The target was BfpH, from Enterobacterales.

Target sequence: MFSLSLITGVAACVLNASSVNNIEPALLLSVMTVEGGKPGSISINKNGSHDLGIMQINTHAWLKLISKSFFNGDERSAYAKLKDDACFNISVGAWILRRSIIFEGGNLWEGVGRYHSATPEYKYRYIDKVKNVYGQITYSQSIHQRNM

Starting minibinder sequence: RERRRDRDDDDDDDGGSSQEEFAEELLKDDDGPFSLRAVKERMDAASILAELLLSSSSSSSRLLRFIVLVLFAILFGDFFRDRRRRRR

Computed backbone of the complex, before any changes:
């Protein structure tokens, strides 16, 4: 269930996460679009790990780190917050994306691919998906700004 | 094997196994402007940011409204983007 005030609050979280992590908002929105998650989403992977919430944060890779950093090691609390709290989820996802870009030596698109996977086949397929959505979002942004 | 209903069969997903060591390193000795500690200190600014943007110049308000529109499309329009022409 999504009200306008809820969506406005999540939009503010996108701006904050973008600013804190120095990510263009259109890029962050593009990753969110490709991930296809929603608050509360669980996608179950073949290895049994879960991808949680609006940015589909992977539990195998990230749950331990997030639990230690924010929840004193309580993984149940971390899991629930990542799954259900859109703003927390977006903040963590934006941070992962920034660290992925840094790991790739500042290369934006290599970092975008690493957000999804370091495995080359999965990585480059993902880059292509995000590039396509990014083109659509930035085109729409340019039209929206011309409406004066 | 049956597809998961909230996603197509996804053969481009390694379930996070390629990132686990990367995450472990970030927990230990991560500092600098994009460390998790630095980001954690700034994560609670969202309500202040929204208030400032809503009360500020029209260009800042325009960006927020654009993000609202895109989020609306993300949350309600993913079915449209994912298919050619499928209807119930």
């Amino acid at each position: 269930m999504f009200s306008l005030s809820l969506i406005t609050g999540v939009a503010a979280c996108v701006l904050n996460a973008s600013s804190v992590n120095n990510i263009e908002p259109a890029l962050l929105l593009s990753v969110m679009t490709v991930e296809g998650g929603k608050p509360g989403s669980i996608s179950i992977n073949k290895n049994g790990s879960h991808d949680l919430g609006i940015m589909q944060i992977n539990t195998h890779a990230w749950l331990k780190l997030i639990s230690k950093s924010f929840f004193n090691g309580d993984e149940r609390s971390a899991y629930a917050k990542l799954k259900d709290d859109a703003c927390f989820n977006i903040s963590v996802g934006a941070w992962i994306l920034r660290r992925s870009i840094i790991f790739e030596g500042g290369n934006l698109w290599e970092g975008v691919g690493r957000y999804h996977s370091a495995t080359p086949e999965y990585k480059y397929r993902y880059i292509d998906k995000v590039k396509n959505v990014y083109g659509q979002i930035t085109y729409s942004q340019s039209i929206h700004q011309r409406n004066m | 094997r049956e597809r998961r209903r909230d996603r197509d069969d996804d053969d481009d997903d390694d379930g996070g196994s390629s990132q686990e060591e990367f995450a472990e390193e970030l927990l230990k000795d991560d500092d600098g402007p994009f460390s998790l500690r630095a980001v954690k200190e700034r994560m609670d600014a969202a309500s202040i940011l929204a208030e400032l943007l809503l009360s500020s110049s029209s260009s800042s308000s325009r960006l927020l409204r654009f993000i609202v529109l895109v989020l609306f499309a993300i949350l309600f329009g993913d079915f449209f983007r994912d298919r050619r022409r499928r209807r119930r």

All structures and outcomes described here came from computer predictions, and none was measured in an experiment.

## Trial 1: Asp12 and Asp13

With glycine in place of both Asp12 and Asp13 in the binder, computed binding stayed about level. Asp12 had rested against the target's Tyr122 and Asp13 had grazed its Asn45. Neither glycine kept a steady contact, though the binder's Asp10 picked up the target's Lys46. The two side chains seemed dispensable, and the starting design remained the reference, the one to beat.

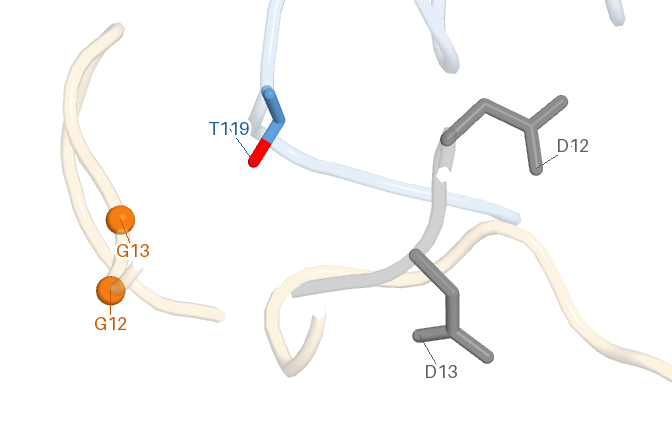
Glycines in place of Asp12 and Asp13 near the target's Thr119, with the old binder overlaid on the new pose, old side chains gray, new residues orange and target residues blue. The close-ups each come from a single predicted structure, whose polar contacts are dashed; some don't hold up in repeat predictions, and the text doesn't count them.

## Trial 2: Glu2, Gly16 and Glu20

Isoleucine in place of both Glu2 and Gly16, plus arginine in place of Glu20, made the modelled interaction stronger. Ile2 found the target's Ile42 and Ile44. Ile16 leaned on the target's His60, whose backbone took a hydrogen bond from Arg20, despite the like charge of nearby Lys64.

The pose shifted, and the binder's Arg3 formed backbone hydrogen bonds with the target's Ile42 and Ile44. This pairing of strands plausibly helped, though no single mutation could be credited. All three were carried into the new reference.

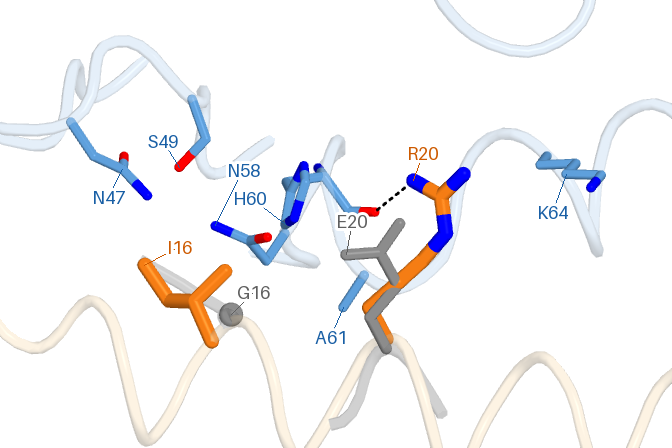
Arginine in place of Glu20 and isoleucine in place of Gly16, with the target's Asn58, His60, Ala61 and Lys64.

## Trial 3: Ile74 and Phe76

Tryptophan in place of Ile74 and leucine in place of Phe76 sent computed binding sharply down. Trp74 kept the contact with the target's Thr33 and added Ile54, but Leu76 lost the phenylalanine's hold on the target's Phe2 and Ile7. Either the lost hydrophobic contact or the indole's bulk could have been responsible.

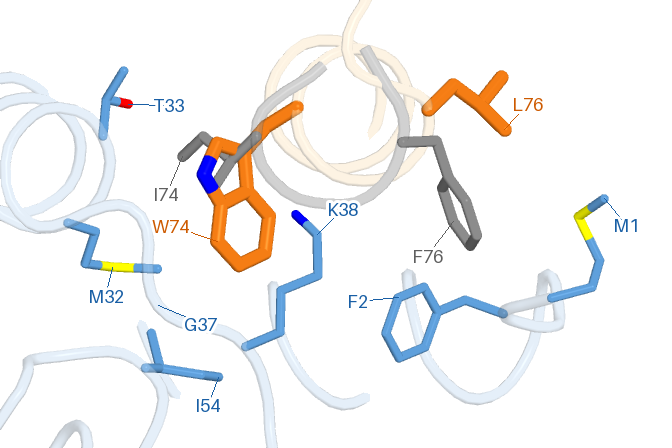
Tryptophan in place of Ile74 and leucine in place of Phe76, with the target's Phe2, Thr33 and Ile54.

## Trial 4: Asp30 and Val68

Predicted affinity was higher with arginine in place of Asp30 and threonine in place of Val68. Asp30 had held no steady contact in the reference, and Arg30 sat near the target's Lys68, a like charge. Thr68, like the valine, only brushed the target's Leu4, Ile7, Thr8 and Ala11. The binder's Leu27 did gain the target's Lys64, but the contacts offered little explanation. Both mutations joined the reference.

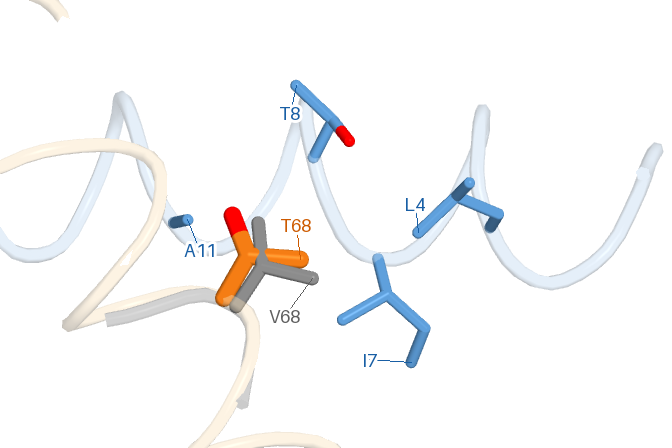
Threonine in place of Val68, with the target's Leu4, Ile7, Thr8 and Ala11.

## Trial 5: Arg1 and Met43

Glutamate in place of both Arg1 and Met43 gave what was expected to be a much weaker binder. Position 1 kept its backbone hydrogen bond to the target's Ile42. Met43 had nestled against the target's Ala17, Val20 and Ser91, whereas Glu43 lay against Phe88, close to the negative Asp85. A carboxylate was probably a poor substitute on this largely nonpolar patch.

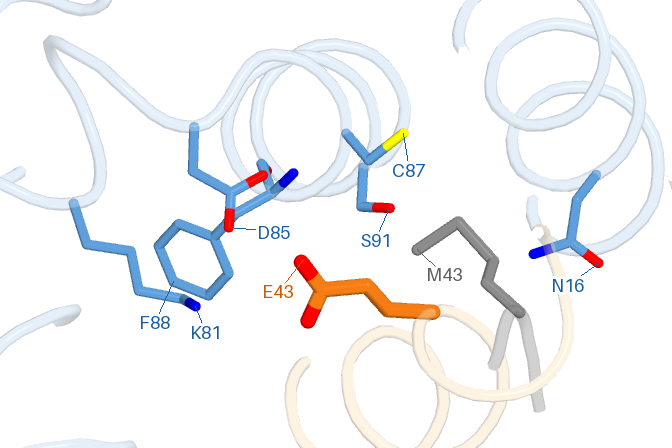
Glutamate in place of Met43, with the target's Asn16, Asp85, Phe88 and Ser91 and the old binder overlaid on the new pose.

## Trial 6: Asp9 and Asp11

Glutamate in place of both Asp9 and Asp11 left predicted affinity essentially unchanged. Position 9 lost a hydrogen bond to the target's His116 and its contact with Tyr122. Position 11 traded a hydrogen bond to that tyrosine for a salt bridge with the target's Lys46. This acidic loop appeared able to change partners at little cost, and the reference stood.

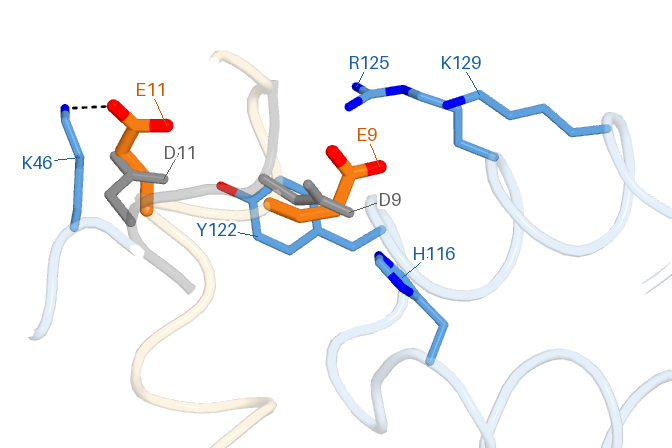
Glutamates in place of Asp9 and Asp11, with the target's Lys46, His116 and Tyr122.

## Trial 7: Arg37 and Phe72

The modelled interaction got far weaker with tyrosine in place of Arg37 and arginine in place of Phe72. Arg37 had hydrogen-bonded to the backbone of the target's Lys68 and Ser69, while Tyr37 simply lay against Phe70. Arg72 hardly reached the target's Ile7, which the phenylalanine had contacted. Losing the hydrogen bonds and putting a charge beside a hydrophobic residue were both plausible costs.

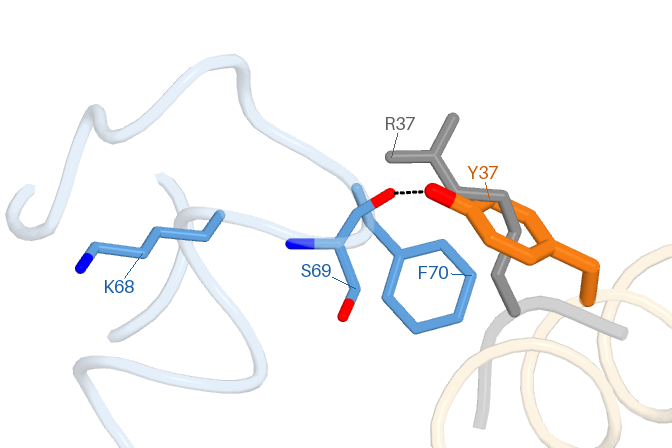
Tyrosine in place of Arg37, with the target's Lys68, Ser69 and Phe70.

## Trial 8: Arg1 and Met43 again

With glutamate in place of Arg1 and valine in place of Met43, computed binding went down. Glu1 again kept its backbone bond. Val43 touched the target's Asn16, Ala17 and Val20, but lost Ser91 and the backbone hydrogen bond to Asn16. The design differed from trial 5 only at position 43 and fell less, suggesting that a short nonpolar side chain suited the site better than an acidic one.

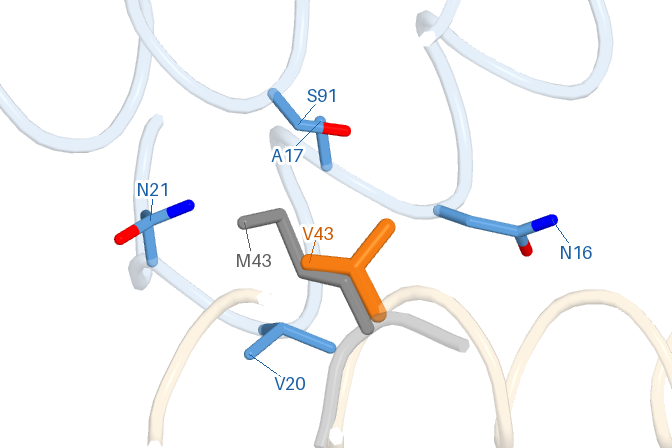
Valine in place of Met43, with the target's Asn16, Ala17, Val20 and Ser91.

## Trial 9: Asp14, Ser17, Leu64 and Ile67

This trial put glycine in place of Asp14, glutamate in place of Ser17, histidine in place of Leu64 and valine in place of Ile67. The result was expected to be a stronger binder. Glu17 hydrogen-bonded to the target's His60, where the serine had had no steady partner. His64 kept the leucine's contacts with the target's Ala11 and Ala12, added Thr8 and Leu15, and hydrogen-bonded to the Thr8 backbone.

Positions 14 and 67 kept much the same contacts, so the new polar interactions were the likelier, though unproven, source of the gain. All four mutations passed into the reference.

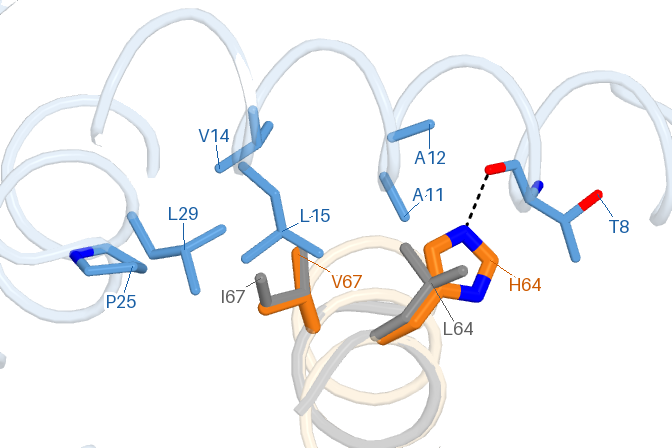
Valine in place of Ile67 and histidine in place of Leu64, with the target's Thr8, Ala11, Ala12, Leu15 and Leu29.

## Trial 10: Asp9, Leu26 and Leu63

Leucine in place of Asp9, tyrosine in place of Leu26 and threonine in place of Leu63 lowered predicted affinity. Leu9 gave up the hydrogen bond to the target's His116 and settled by Asn45, Lys46 and Asn47. Tyr26 kept the target's Trp95 and Arg99 but exchanged Trp62 for Leu65, perhaps fitting less well between the tryptophans. Thr63 still met the target's Leu15, with less nonpolar surface to offer.

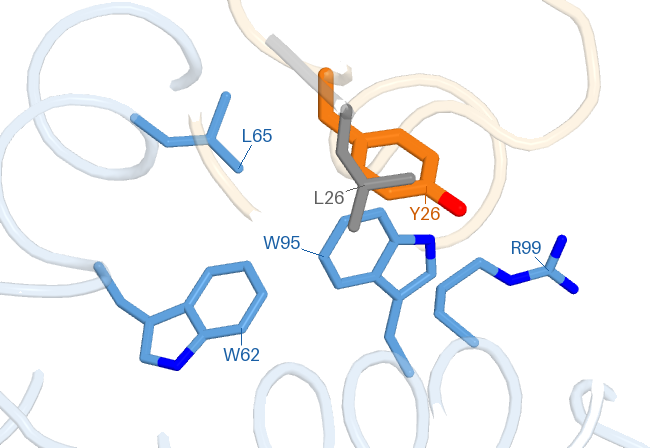
Tyrosine in place of Leu26, with the target's Trp62, Leu65, Trp95 and Arg99.

## Trial 11: Asp9 and Val67

Computed binding hardly moved with asparagine in place of Asp9 and isoleucine in place of Val67. Asn9 dropped the hydrogen bond to the target's His116. The restored Ile67 touched the target's Ala11, Val14, Leu15 and Leu29, as valine had, and added Pro25. Either branched side chain seemed to serve, and the reference kept valine.

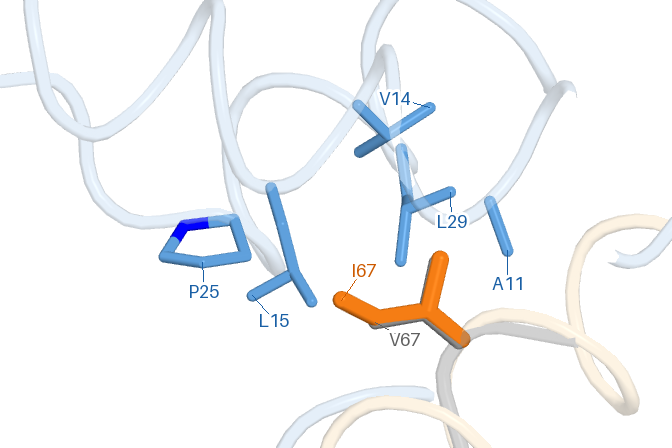
Isoleucine in place of Val67, with the target's Ala11, Val14, Leu15, Pro25 and Leu29.

## Trial 12: Phe22 and Val70

Methionine in place of Phe22 and isoleucine in place of Val70 left the modelled interaction about as strong as before. Met22 held on to the target's Trp62, Ser100 and Phe103 but lost Arg99, while Ile70 kept the target's Leu29 and lost Ile137. A flexible hydrophobic chain could apparently stand in for the ring. Neither mutation was kept.

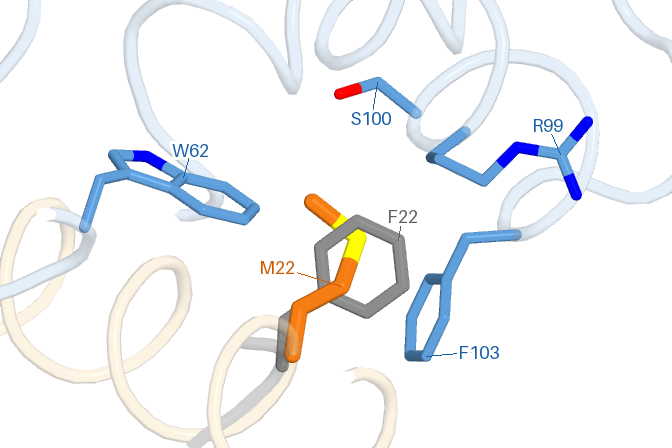
Methionine in place of Phe22, with the target's Trp62, Arg99, Ser100 and Phe103.

## Trial 13: Glu24, Ser35, Met43 and His64

The binder received threonine in place of Glu24, methionine in place of Ser35, alanine in place of Met43 and asparagine in place of His64. Predicted affinity was far lower, and the complex could not be modelled reliably. In the reference, Glu24 had formed a salt bridge with the target's Lys64, Ser35 had skimmed its Trp95, and Met43 and His64 had gripped its N-terminal helical region. Shortening several contacting side chains at once may have been too much.

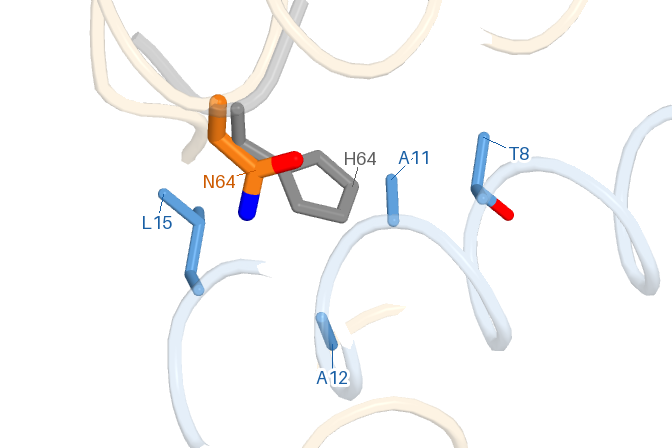
Asparagine in place of His64, with the target's Thr8, Ala11, Ala12 and Leu15.

## Trial 14: Ile16, Phe22 and Met43

Computed binding fell steeply with threonine in place of Ile16, tyrosine in place of Phe22 and glutamine in place of Met43. No trustworthy pose emerged, so the new contacts were unknown. Ile16 had lain against the target's Asn45 and His60, Phe22 against its Trp62 and Phe103, and Met43 against its Ala17 and Val20. Each mutation added a polar group to a nonpolar side chain's site, a possible shared cause.

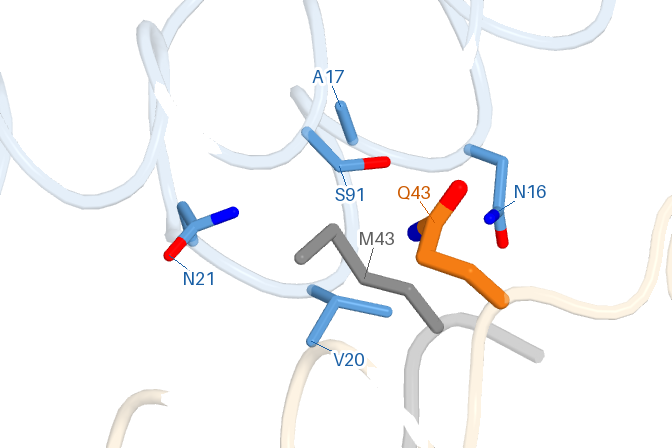
Glutamine in place of Met43, overlaid on the earlier design's pose, with the target's Asn16, Ala17, Val20 and Ser91.

## Trial 15: Ile2 and Leu69

Asparagine in place of Ile2 and methionine in place of Leu69 made no real difference to predicted affinity. Asn2 lost the contacts with the target's Ile42 and Ile44, and position 69 still only grazed the target's His144. The binder's strand may have relied more on backbone pairing than on this side chain. The reference was retained.

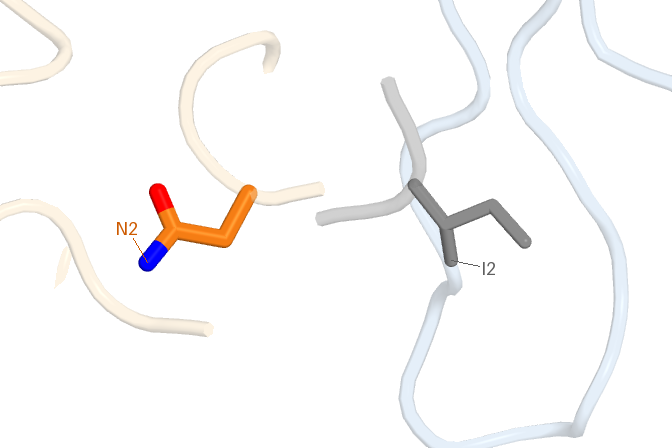
Asparagine in place of Ile2, with the old binder overlaid on the new pose and no target residue near enough to draw.

## Trial 16: Ala50 and Phe72

With leucine in place of Ala50 and alanine in place of Phe72, the modelled interaction got stronger. Ala50 had made no steady contact, but the longer leucine reached the target's Ala12, Leu15 and Asn16. Ala72 sat against the target's Ile7, which the phenylalanine only brushed in this reference. Covering more nonpolar surface and trimming an underused ring could both have helped. The pair was carried into the reference.

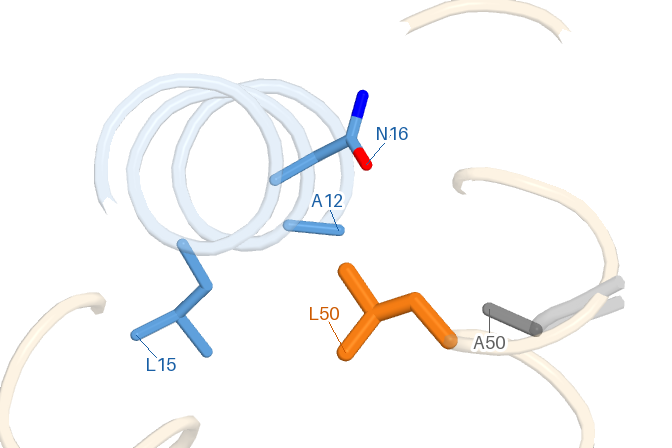
Leucine in place of Ala50, with the target's Ala12, Leu15 and Asn16.

## Trial 17: Phe22 and Arg83

Arginine in place of Phe22 and leucine in place of Arg83 produced a design expected to be a far weaker binder. Arg22 hydrogen-bonded to the backbone of the target's Tyr115 but abandoned Trp62, Arg99, Ser100 and Phe103. Position 83 had no steady contact either way, so the vacated aromatic site was the likelier cause, consistent with nonpolar methionine being tolerated there.

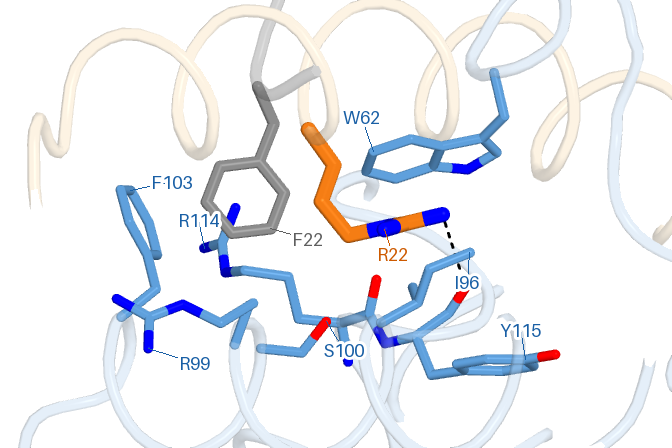
Arginine in place of Phe22, with the target's Trp62, Arg99, Phe103 and Tyr115.

## Trial 18: Arg4, Met43 and Arg86

Predicted affinity was much lower with isoleucine in place of Arg4, valine in place of Met43 and phenylalanine in place of Arg86. Ile4 made firmer contact with the target's Ile44, position 86 remained unengaged, and Val43 again lost the target's Ser91. Elsewhere, the binder's Arg5 lost its salt bridge to the target's Glu35, and its Phe34 lost a backbone hydrogen bond to the target's Trp95. Contacts at the mutated positions did not explain so large a drop.

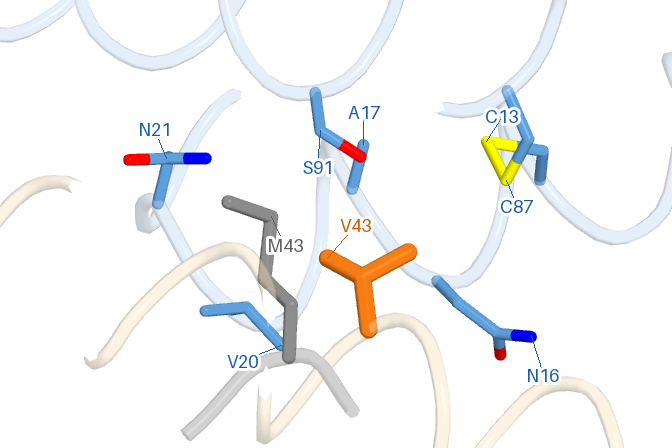
Valine in place of Met43, with the target's Asn16, Ala17, Val20 and Ser91.

## Trial 19: Arg37 and Met43

Lysine in place of Arg37 and valine in place of Met43 brought computed binding down. Lys37 kept the positive charge but, like the earlier tyrosine, lay against the target's Phe70 without the hydrogen bond to the Ser69 backbone. Val43 once more fell short of the target's Ser91. Either loss could have mattered.

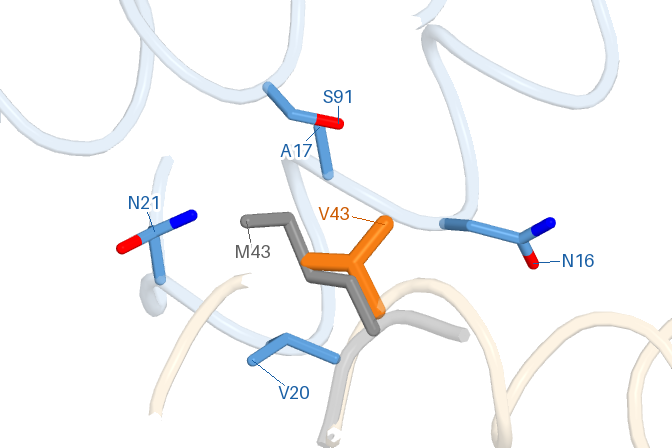
Valine in place of Met43, beside the target's Asn16, Ala17, Val20 and Ser91.

## The final design

The best design came from trial 16 and combined the mutations of trials 2, 4, 9 and 16. It was expected to be a far stronger binder than the start, and its interface was modelled with confidence.

Final sequence: RIRRRDRDDDDDDGGIESQREFAEELLKDRDGPFSLRAVKERMDAASILLELLLSSSSSSSRLHRFVTLVLAAILFGDFFRDRRRRRR

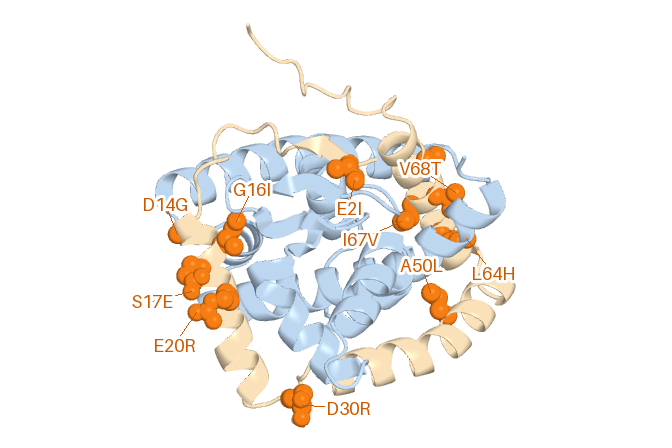
The whole final complex, with the target pale blue, the binder pale orange and side chains that differ from the start as orange spheres.

## What the predictions favored

The predictions favored hydrophobic side chains along the binder's helices. Position 22 suited phenylalanine or methionine against the target's Trp62 and Phe103, and position 26 suited leucine between the target's Trp62 and Trp95. Methionine was preferred at position 43, spanning the target's Ala17, Val20 and Ser91. Every design that replaced it fared worse, although each carried other mutations too.

On the target's N-terminal helical region, the favored binder offered leucine at 50, histidine at 64, valine or isoleucine at 67, alanine at 72 and phenylalanine at 76. Its polar contacts included strand pairing with the target's Ile42 and Ile44, Glu17 bonding to the target's His60, and Arg37 reaching the backbone of the target's Ser69. Binder positions 2, 9 and 11 to 13 seemed forgiving.

The predictions argued against charged or polar replacements at binder positions 22 and 43, a shorter side chain at 43, and giving up Arg37. They also cautioned, less specifically, against bulky rings at 26 and 74. Because the mutations came in groups, each of these preferences remained an inference.